# Mutating a minibinder against a Xanthomonadaceae DUF3887 domain-containing protein

Target sequence: MRRSTMSTSLARWMTALLLAFATCVATAQQTPQAGAAAAIDQLEAGEFDALHGRFNADMAAQVDAGQLRQVWDGLVAQAGALQSRGEPVQQQHQGYDVVVTPLQFERASLNAIVSFDDEGRIAGLLLQPASQP

Starting binder: DEEEEELEELIAALRGGAMIGSPEELIRLVRKIRRFAGLSEEQKRRIRKIIRIIRFFLKQRDLYYEMQSDEDRREYRRLKRRLERAVRRLEAAL

Computed backbone of the complex, before any changes:
Amino acid sequence: MRRSTMSTSLARWMTALLLAFATCVATAQQTPQAGAAAAIDQLEAGEFDALHGRFNADMAAQVDAGQLRQVWDGLVAQAGALQSRGEPVQQQHQGYDVVVTPLQFERASLNAIVSFDDEGRIAGLLLQPASQP
Amino acid sequence: DEEEEELEELIAALRGGAMIGSPEELIRLVRKIRRFAGLSEEQKRRIRKIIRIIRFFLKQRDLYYEMQSDEDRREYRRLKRRLERAVRRLEAAL
Repeated sequence: MRRSTMSTSLARWMTALLLAFATCVATAQQTPQAGAAAAIDQLEAGEFDALHGRFNADMAAQVDAGQLRQVWDGLVAQAGALQSRGEPVQQQHQGYDVVVTPLQFERASLNAIVSFDDEGRIAGLLLQPASQP
Repeated sequence: DEEEEELEELIAALRGGAMIGSPEELIRLVRKIRRFAGLSEEQKRRIRKIIRIIRFFLKQRDLYYEMQSDEDRREYRRLKRRLERAVRRLEAAL
């Protein structure tokens, strides 16, 4: 009876550990909006290798970390530093989660457009002027 | 010399512009590069790679503009057609 009680306590402890592990795995997945915010953070912080590591294969084949650095540095040289971010908008289209974040730089307003595939990897990354039609 | 430096600056701007440039700016850059004669084989290879990158990022712009207003989507499609024509003319000259 006491041995059965100890086995039950161990099973409860192992069950709690498995649930905690499953919870950690679930919370490790970013929402598309959180993932887009992290991508913009990585650009601002100069973490181009880390950002590149989040690309899916198609995106990674087109743009390497050095090119991300050159693009970001060139943007900042022309537009100044990023000052603020607007409210992100997320939509699903053609199997992608697309997040649009308004970005206010010192001398320009741009939209960051970050797209995620069904595996949660970055399938697209654009920074374009917030121009009027 | 100065012409070579200008061409190299335009090629660099075109590469950066694929990701952050407006279609109008990309059209301008493509048309300027097309005016150059005597491109080296290395320059031609770089420009062909950049054209593939422009087309890759145009697919991402397509996705974005499908979610915008009808007016913005129509203007984008007009500019995209102009950009694609400019790109094809540059390709034919390589």

All structures and outcomes here are computed predictions, and real binding may differ.

## Trial 1: Arg61Ala + Leu63Ala

What happens when two side chains on the binder's helix 3 shrink to alanine? Predicted affinity falls sharply, and the starting design remains the current lead. Arg61 rested on target Leu126, while Leu63 covered target His93, Gln94, Tyr96 and Val98. The alanines only graze this surface, and binder Met19 loses its backbone hydrogen bond to target Leu127. Either mutation could be responsible.

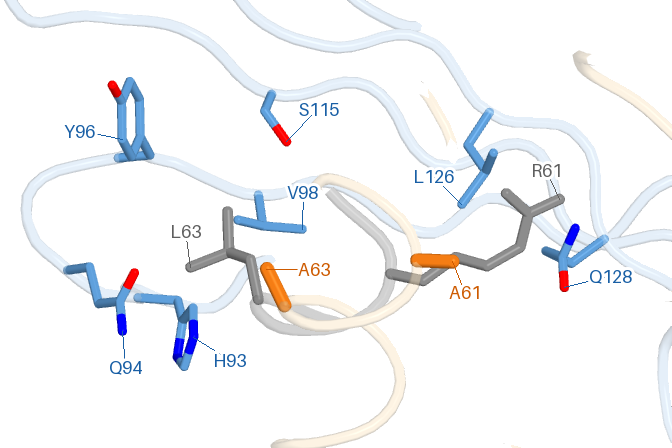
Arg61Ala + Leu63Ala near target His93, Tyr96 and Leu126, with old side chains gray, new ones orange and target residues blue. Each close-up shows one of several predicted models, with close polar atoms joined by dashes; a bond that most other predictions lack is treated as absent in the text.

## Trial 2: Ile20Met + Phe56Tyr

How do a flexible methionine on helix 1 and an added hydroxyl on helix 3 fare? The pair ranks better and becomes the current lead. Met20 retains target Val71 and Leu127 and also reaches Leu75. Tyr56 keeps the ring against target Asp58, Met59 and Gln62 while adding hydrogen bonds to the backbone of Met59 and Ala123. Both extend an existing fit, so either may supply the gain.

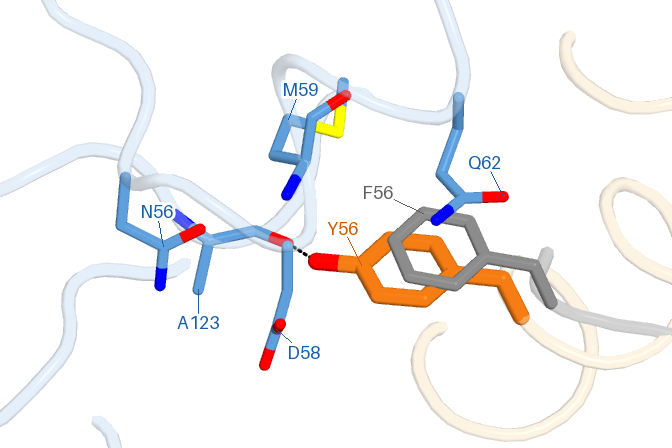
Phe56Tyr with target Asp58, Met59, Gln62 and Ala123.

## Trial 3: Leu63Gln + Met67Val

What if helix 3 trades one hydrophobic side chain for a polar one and shortens another? The variant scores far below the current lead. Of leucine's four target partners, Gln63 keeps only His93. Val67 still meets target Gln91 but misses Val98 and Val100. Uncovering these nonpolar strand residues probably accounts for the drop.

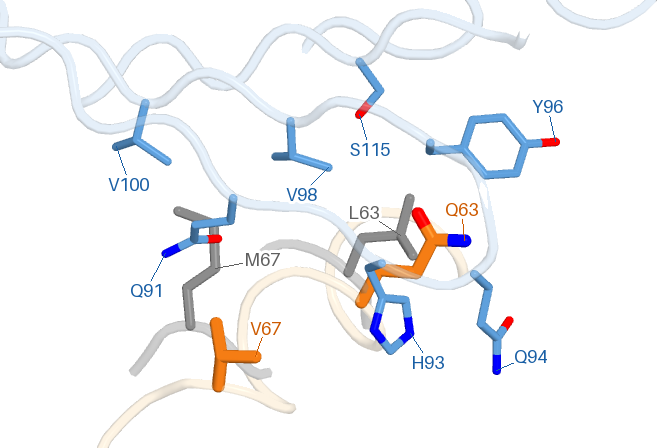
Leu63Gln + Met67Val with target Gln91, His93, Val98 and Val100.

## Trial 4: Tyr64Lys + Glu66Asp

Do a lysine and a shorter acid suit helix 3? Together they are predicted to be harmful. Tyr64 lay against target Val100, Ile113 and Gln128 and hydrogen-bonded to Asn111, whereas Lys64 retains only Ile113. Asp66 hydrogen-bonds to target His93, which glutamate merely leaned on, but that apparently cannot replace the ring.

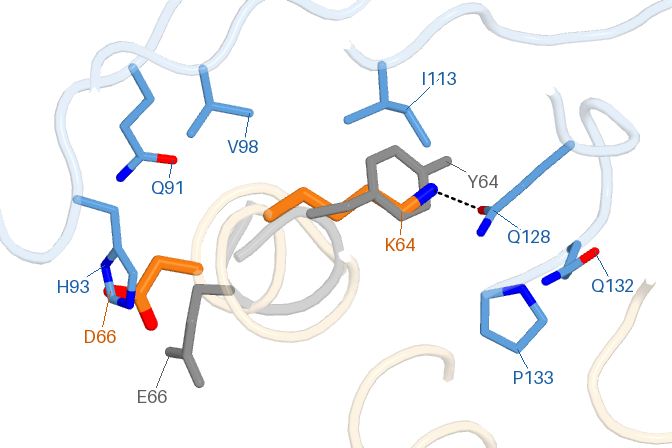
Tyr64Lys + Glu66Asp with target His93, Ile113 and Gln128.

## Trial 5: Ser22Glu + Tyr64Phe

What follows from adding a charge to the loop after helix 1 and removing Tyr64's hydroxyl? The design ranks worse. Glu22 reaches target Pro129, where serine only brushed Gln132. Phe64 holds target Val100 and Ile113 but gives up Gln128 and the Asn111 hydrogen bond. This suggests the hydroxyl matters, although the loop mutation may contribute.

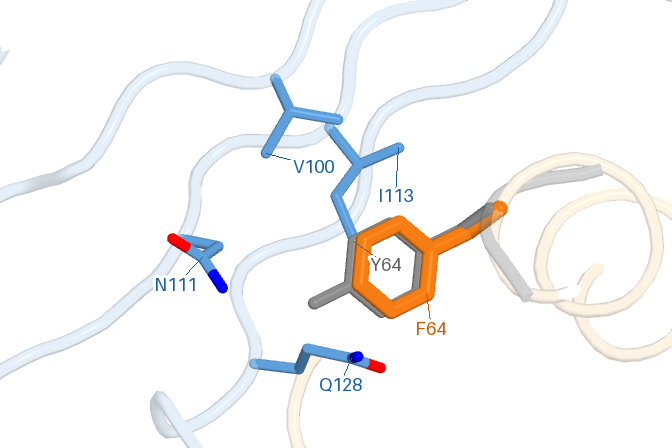
Tyr64Phe with target Val100, Asn111, Ile113 and Gln128.

## Trial 6: Met19Arg + Ser22Leu

How does the binder respond to arginine on helix 1 and leucine in the adjoining loop? It ranks far worse, and its placement on the target becomes uncertain. Met19 sat among target Val63, Leu68 and Leu125, while Ser22 hardly participated. Burying a charge in that hydrophobic patch is a plausible cause, but there are no reliable new contacts to confirm it.

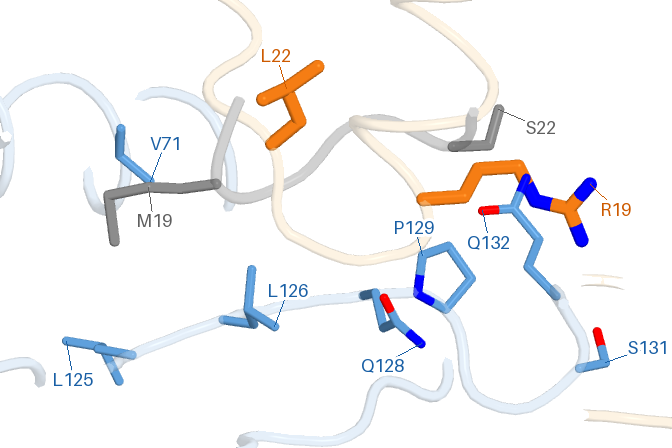
Met19Arg + Ser22Leu laid onto the earlier pose, with target Val71, Leu125 and Pro129.

## Trial 7: Tyr64Asp + Leu79Tyr

What comes of a small acid on helix 3 and a new ring on helix 4? Predicted affinity falls steeply. Asp64 keeps only target Ile113, and binder Met67 also loses target Val100. Position 79 goes from grazing target Pro133 to having no consistent partner. The lost coverage around position 64 is the likelier explanation.

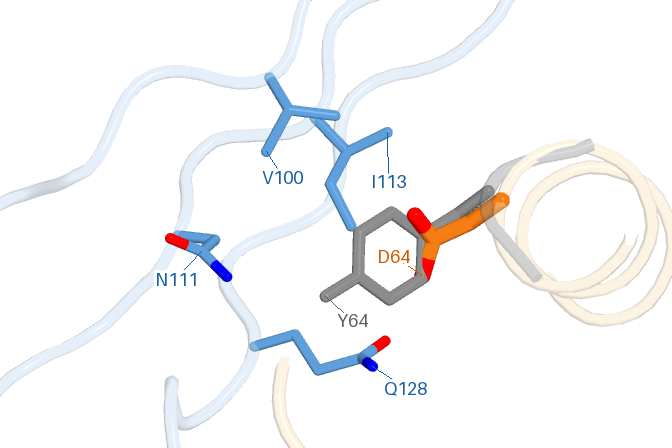
Tyr64Asp with target Val100, Asn111, Ile113 and Gln128.

## Trial 8: Pro23Ala + Tyr56Ala

Can alanines stand in for a helix 2 proline and a helix 3 tyrosine? The result scores far below the current lead. Ala56 touches only target Gln62, with both of tyrosine's hydrogen bonds gone. The binder shifts, and its Met19 leaves target Val63 and Leu68. Although Ala23 gains a backbone hydrogen bond to target Pro133, the movement suggests that Tyr56 serves as an anchor.

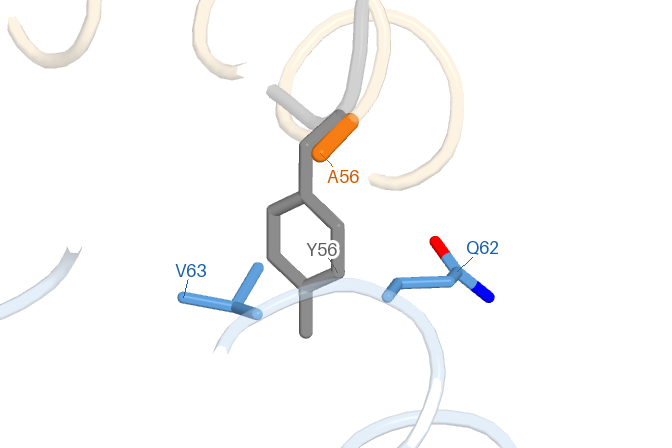
Tyr56Ala with target Gln62 and Val63, the old binder laid onto the new pose.

## Trial 9: Met20Leu + Phe57Tyr

What do a branched side chain on helix 1 and another hydroxyl on helix 3 bring? They are predicted to be very harmful. Leu20 falls short of target Leu75. Tyr57 hydrogen-bonds to the backbone of target Leu125 but loses Met59, and binder Tyr56 loses its hydrogen bond to that same methionine. The new polar group may disturb a closely fitted hydrophobic site.

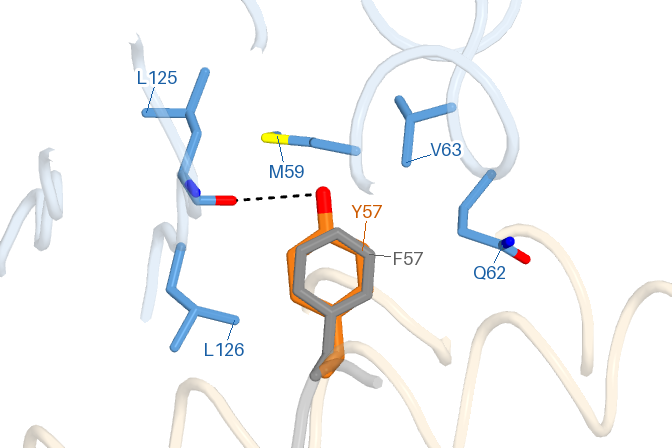
Phe57Tyr with target Met59, Val63, Leu125 and Leu126.

## Trial 10: Arg61Met + Tyr65Leu

How does helix 3 fare with two more aliphatic side chains? It ranks worse than the current lead. Position 61 moves from target Leu126 to Gln128. Tyr65 hydrogen-bonded to target Gln128 and the backbone of Gln132 and Pro133, while Leu65 finds no lasting contact. Leucine's side chain cannot form such bonds, which may explain part of the loss.

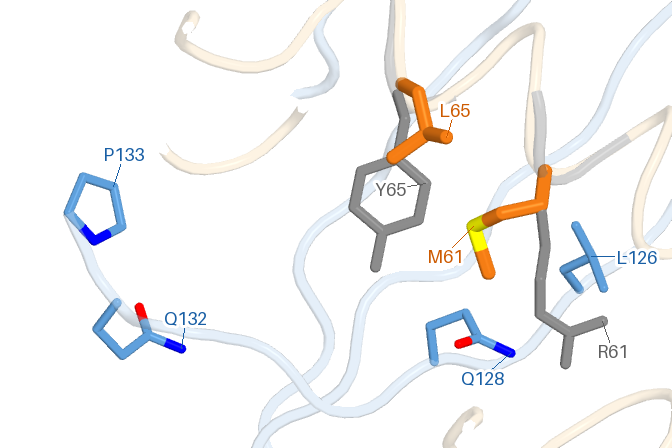
Arg61Met + Tyr65Leu with target Leu126, Gln128, Gln132 and Pro133.

## Trial 11: Arg61Tyr + Tyr65Phe

What if both of those positions are aromatic? Predicted affinity falls a long way. Tyr61 keeps target Leu126 and adds a hydrogen bond to Gln128, but Phe65 disengages, and binder Tyr64 loses target Gln128. A ring alone seems insufficient at position 65, though the contacts do not explain why this drop is so large.

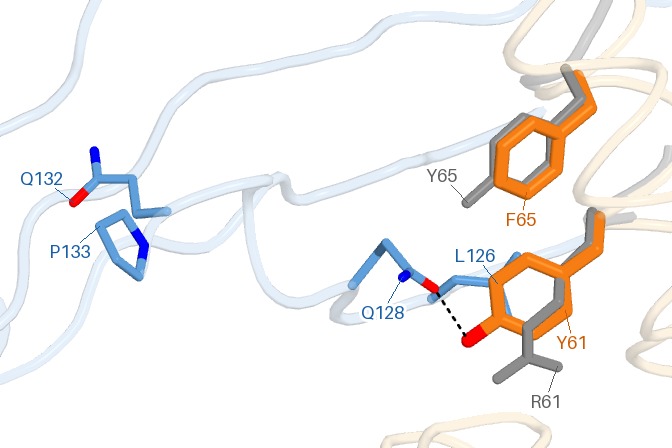
Arg61Tyr + Tyr65Phe with target Leu126, Gln128, Gln132 and Pro133.

## Trial 12: Gly16Asn + Gln60Phe

What happens when helix 1 gains an amide and helix 3 swaps one for a ring? Predicted affinity rises, and both mutations join the current lead. Asn16 hydrogen-bonds to target Gln67 and rests on Val71, which glycine scarcely reached. Phe60 gives up glutamine's hydrogen bond to target Ser115 and its contact with Leu126, spreading instead across Tyr96, Ser115, Ala123 and Gly124. The small residues there plausibly leave room for a flat ring, although neither mutation is tested alone.

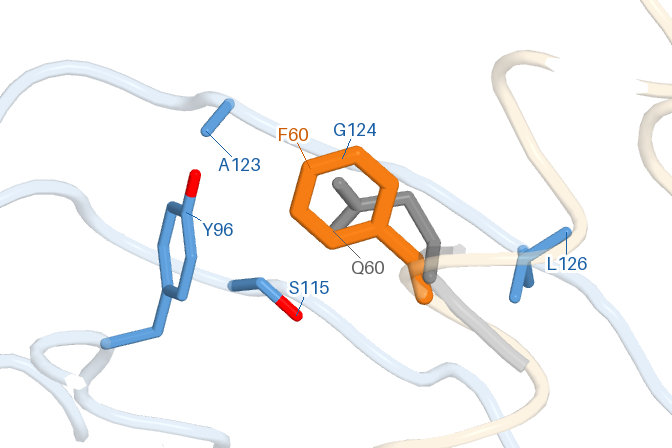
Gln60Phe with target Tyr96, Ser115, Ala123 and Gly124.

## Trial 13: Met19Ile + Met20Ser

Does it matter if both helix 1 methionines are shortened? The change is predicted to be harmless, but it brings no gain and is not kept. Ile19 loses target Leu68 and Leu125 while retaining Val63, Val71 and the backbone bond to Leu127. Ser20 trades target Val71 and Leu75 for Leu127. A new salt bridge from binder Arg15 to target Asp64 may offset these losses.

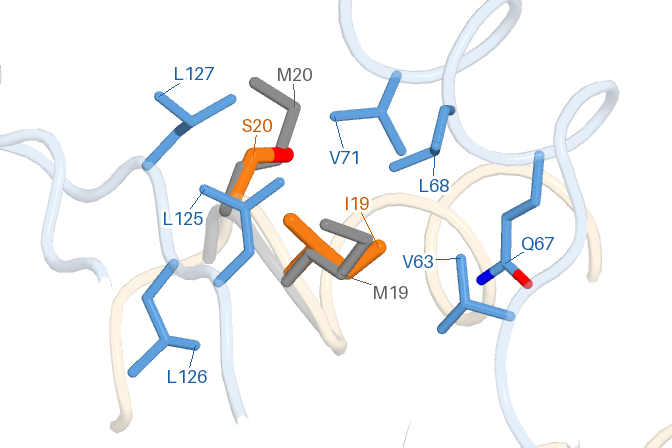
Met19Ile + Met20Ser with target Val63, Leu68, Val71 and Leu127.

## Trial 14: Phe57Tyr + Phe60Trp

What does enlarging two aromatic side chains on helix 3 do? The variant ranks far worse. Trp60 meets the same target residues as phenylalanine. Tyr57 again bonds to the backbone of target Leu125, now losing both Met59 and Val63, and binder Tyr56 again loses its bond to target Met59. The repetition casts suspicion on Tyr57 without clearing tryptophan.

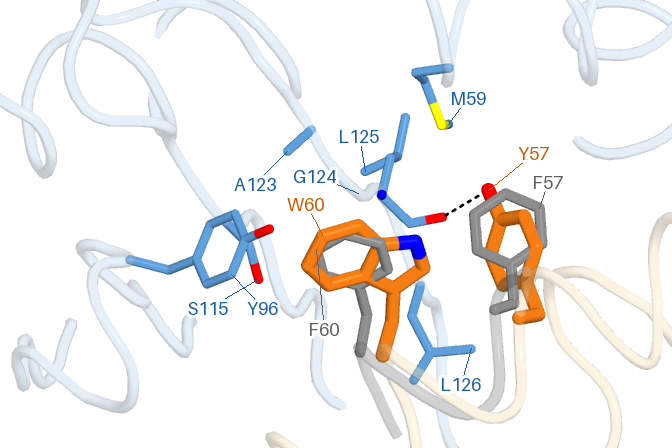
Phe57Tyr + Phe60Trp with target Met59, Tyr96, Ser115 and Leu125.

## Trial 15: Ser22Thr + Leu63Ala

How does a loop threonine combine with an alanine on helix 3? The pair scores about level with the current lead, which stays unchanged. Thr22 settles against target Pro129, which serine only skimmed. Ala63 keeps target His93 and Val98 but releases Gln94 and Tyr96. Either the loop compensates or leucine is dispensable in this design.

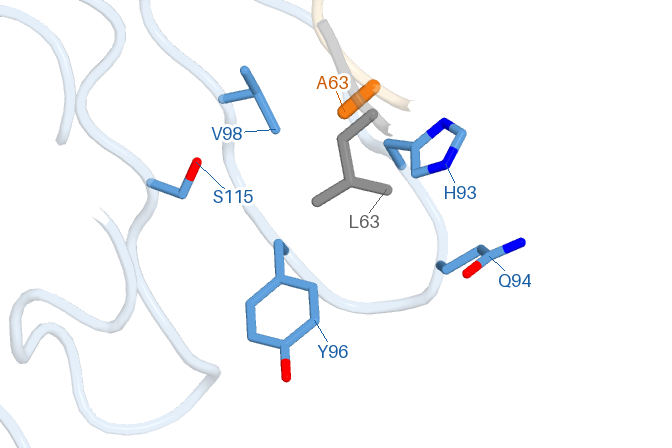
Leu63Ala with target His93, Gln94, Tyr96 and Val98.

## Trial 16: Ala12Gln + Leu63Ala

What if that alanine is paired with a glutamine on helix 1? Predicted affinity holds about steady, and neither mutation is adopted. Previously unengaged, position 12 now hydrogen-bonds to target Gln70, while Ala63 touches only target His93. Two neutral results suggest Leu63Ala is tolerable here. The loss in trial 1 may therefore reflect Arg61Ala, or a greater need for leucine in the starting design.

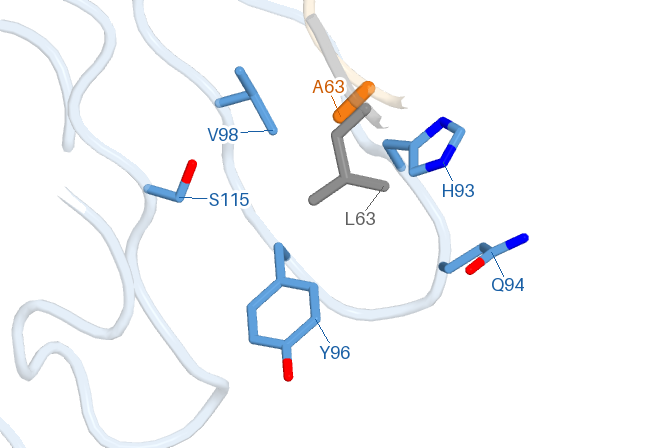
Leu63Ala beside target His93, Tyr96, Val98 and Ser115.

## Trial 17: Met19Ile + Ser22Thr

What is the effect of branched side chains at both 19 and 22? The design ranks about the same, so the current lead stands. Ile19 again loses target Leu68 and Leu125, but keeps its backbone bond to Leu127 and adds one to Gln128. Thr22 meets target Pro129. Position 19 seems to need hydrophobic character and backbone pairing more than methionine itself.

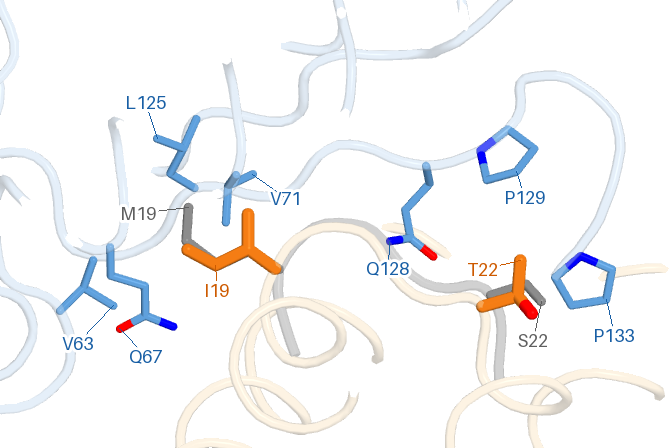
Met19Ile + Ser22Thr with target Val63, Val71, Gln128 and Pro129.

## Gly16Asn + Ile20Met + Phe56Tyr + Gln60Phe

The best design carries these mutations from trials 2 and 12. It ranks far better than the start, and its interface is predicted with confidence.

Final binder: DEEEEELEELIAALRNGAMMGSPEELIRLVRKIRRFAGLSEEQKRRIRKIIRIIRYFLKFRDLYYEMQSDEDRREYRRLKRRLERAVRRLEAAL

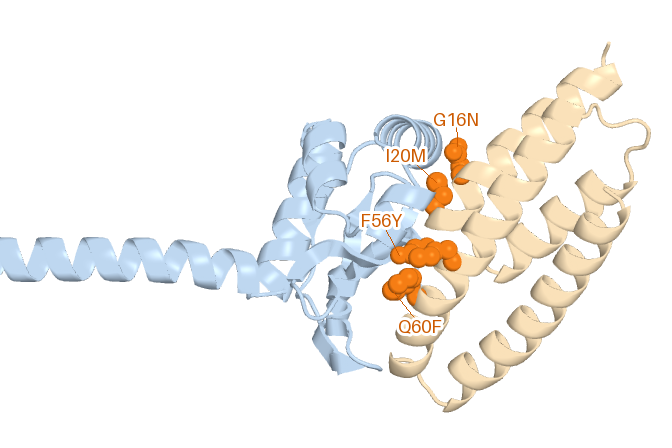
The final complex, with the target pale blue, the binder pale orange and side chains that differ from the start as orange spheres.

## What this target wants from a binder

On binder helix 3, the predictions favor an aromatic core with selectively placed hydroxyls. Tyrosine suits position 56, where it bonds to the backbone of target Met59 and Ala123, and position 64, where it covers target Val100 and Ile113 and bonds to Asn111. Phenylalanine suits position 57, against target Met59, Val63 and Leu126, and position 60, over target Ala123 and Gly124. Binder Arg61, Tyr65 and Met67 appear worth keeping, though they were only changed in pairs.

On helix 1, the predictions favor methionine or isoleucine at 19, with its backbone paired to target Leu127. Binder Asn16 and Met20 extend the contact along the target's helix. There is some latitude, since variants with serine at 20, threonine at 22 or alanine at 63 match the best design.

The predictions disfavor designs with a charge at binder position 19 or 64, a hydroxyl added at 57 or removed at 64 or 65, alanine at 56, or glutamine at 63 together with valine at 67. A new hydrogen bond appears most useful when it leaves the neighboring hydrophobic contacts intact.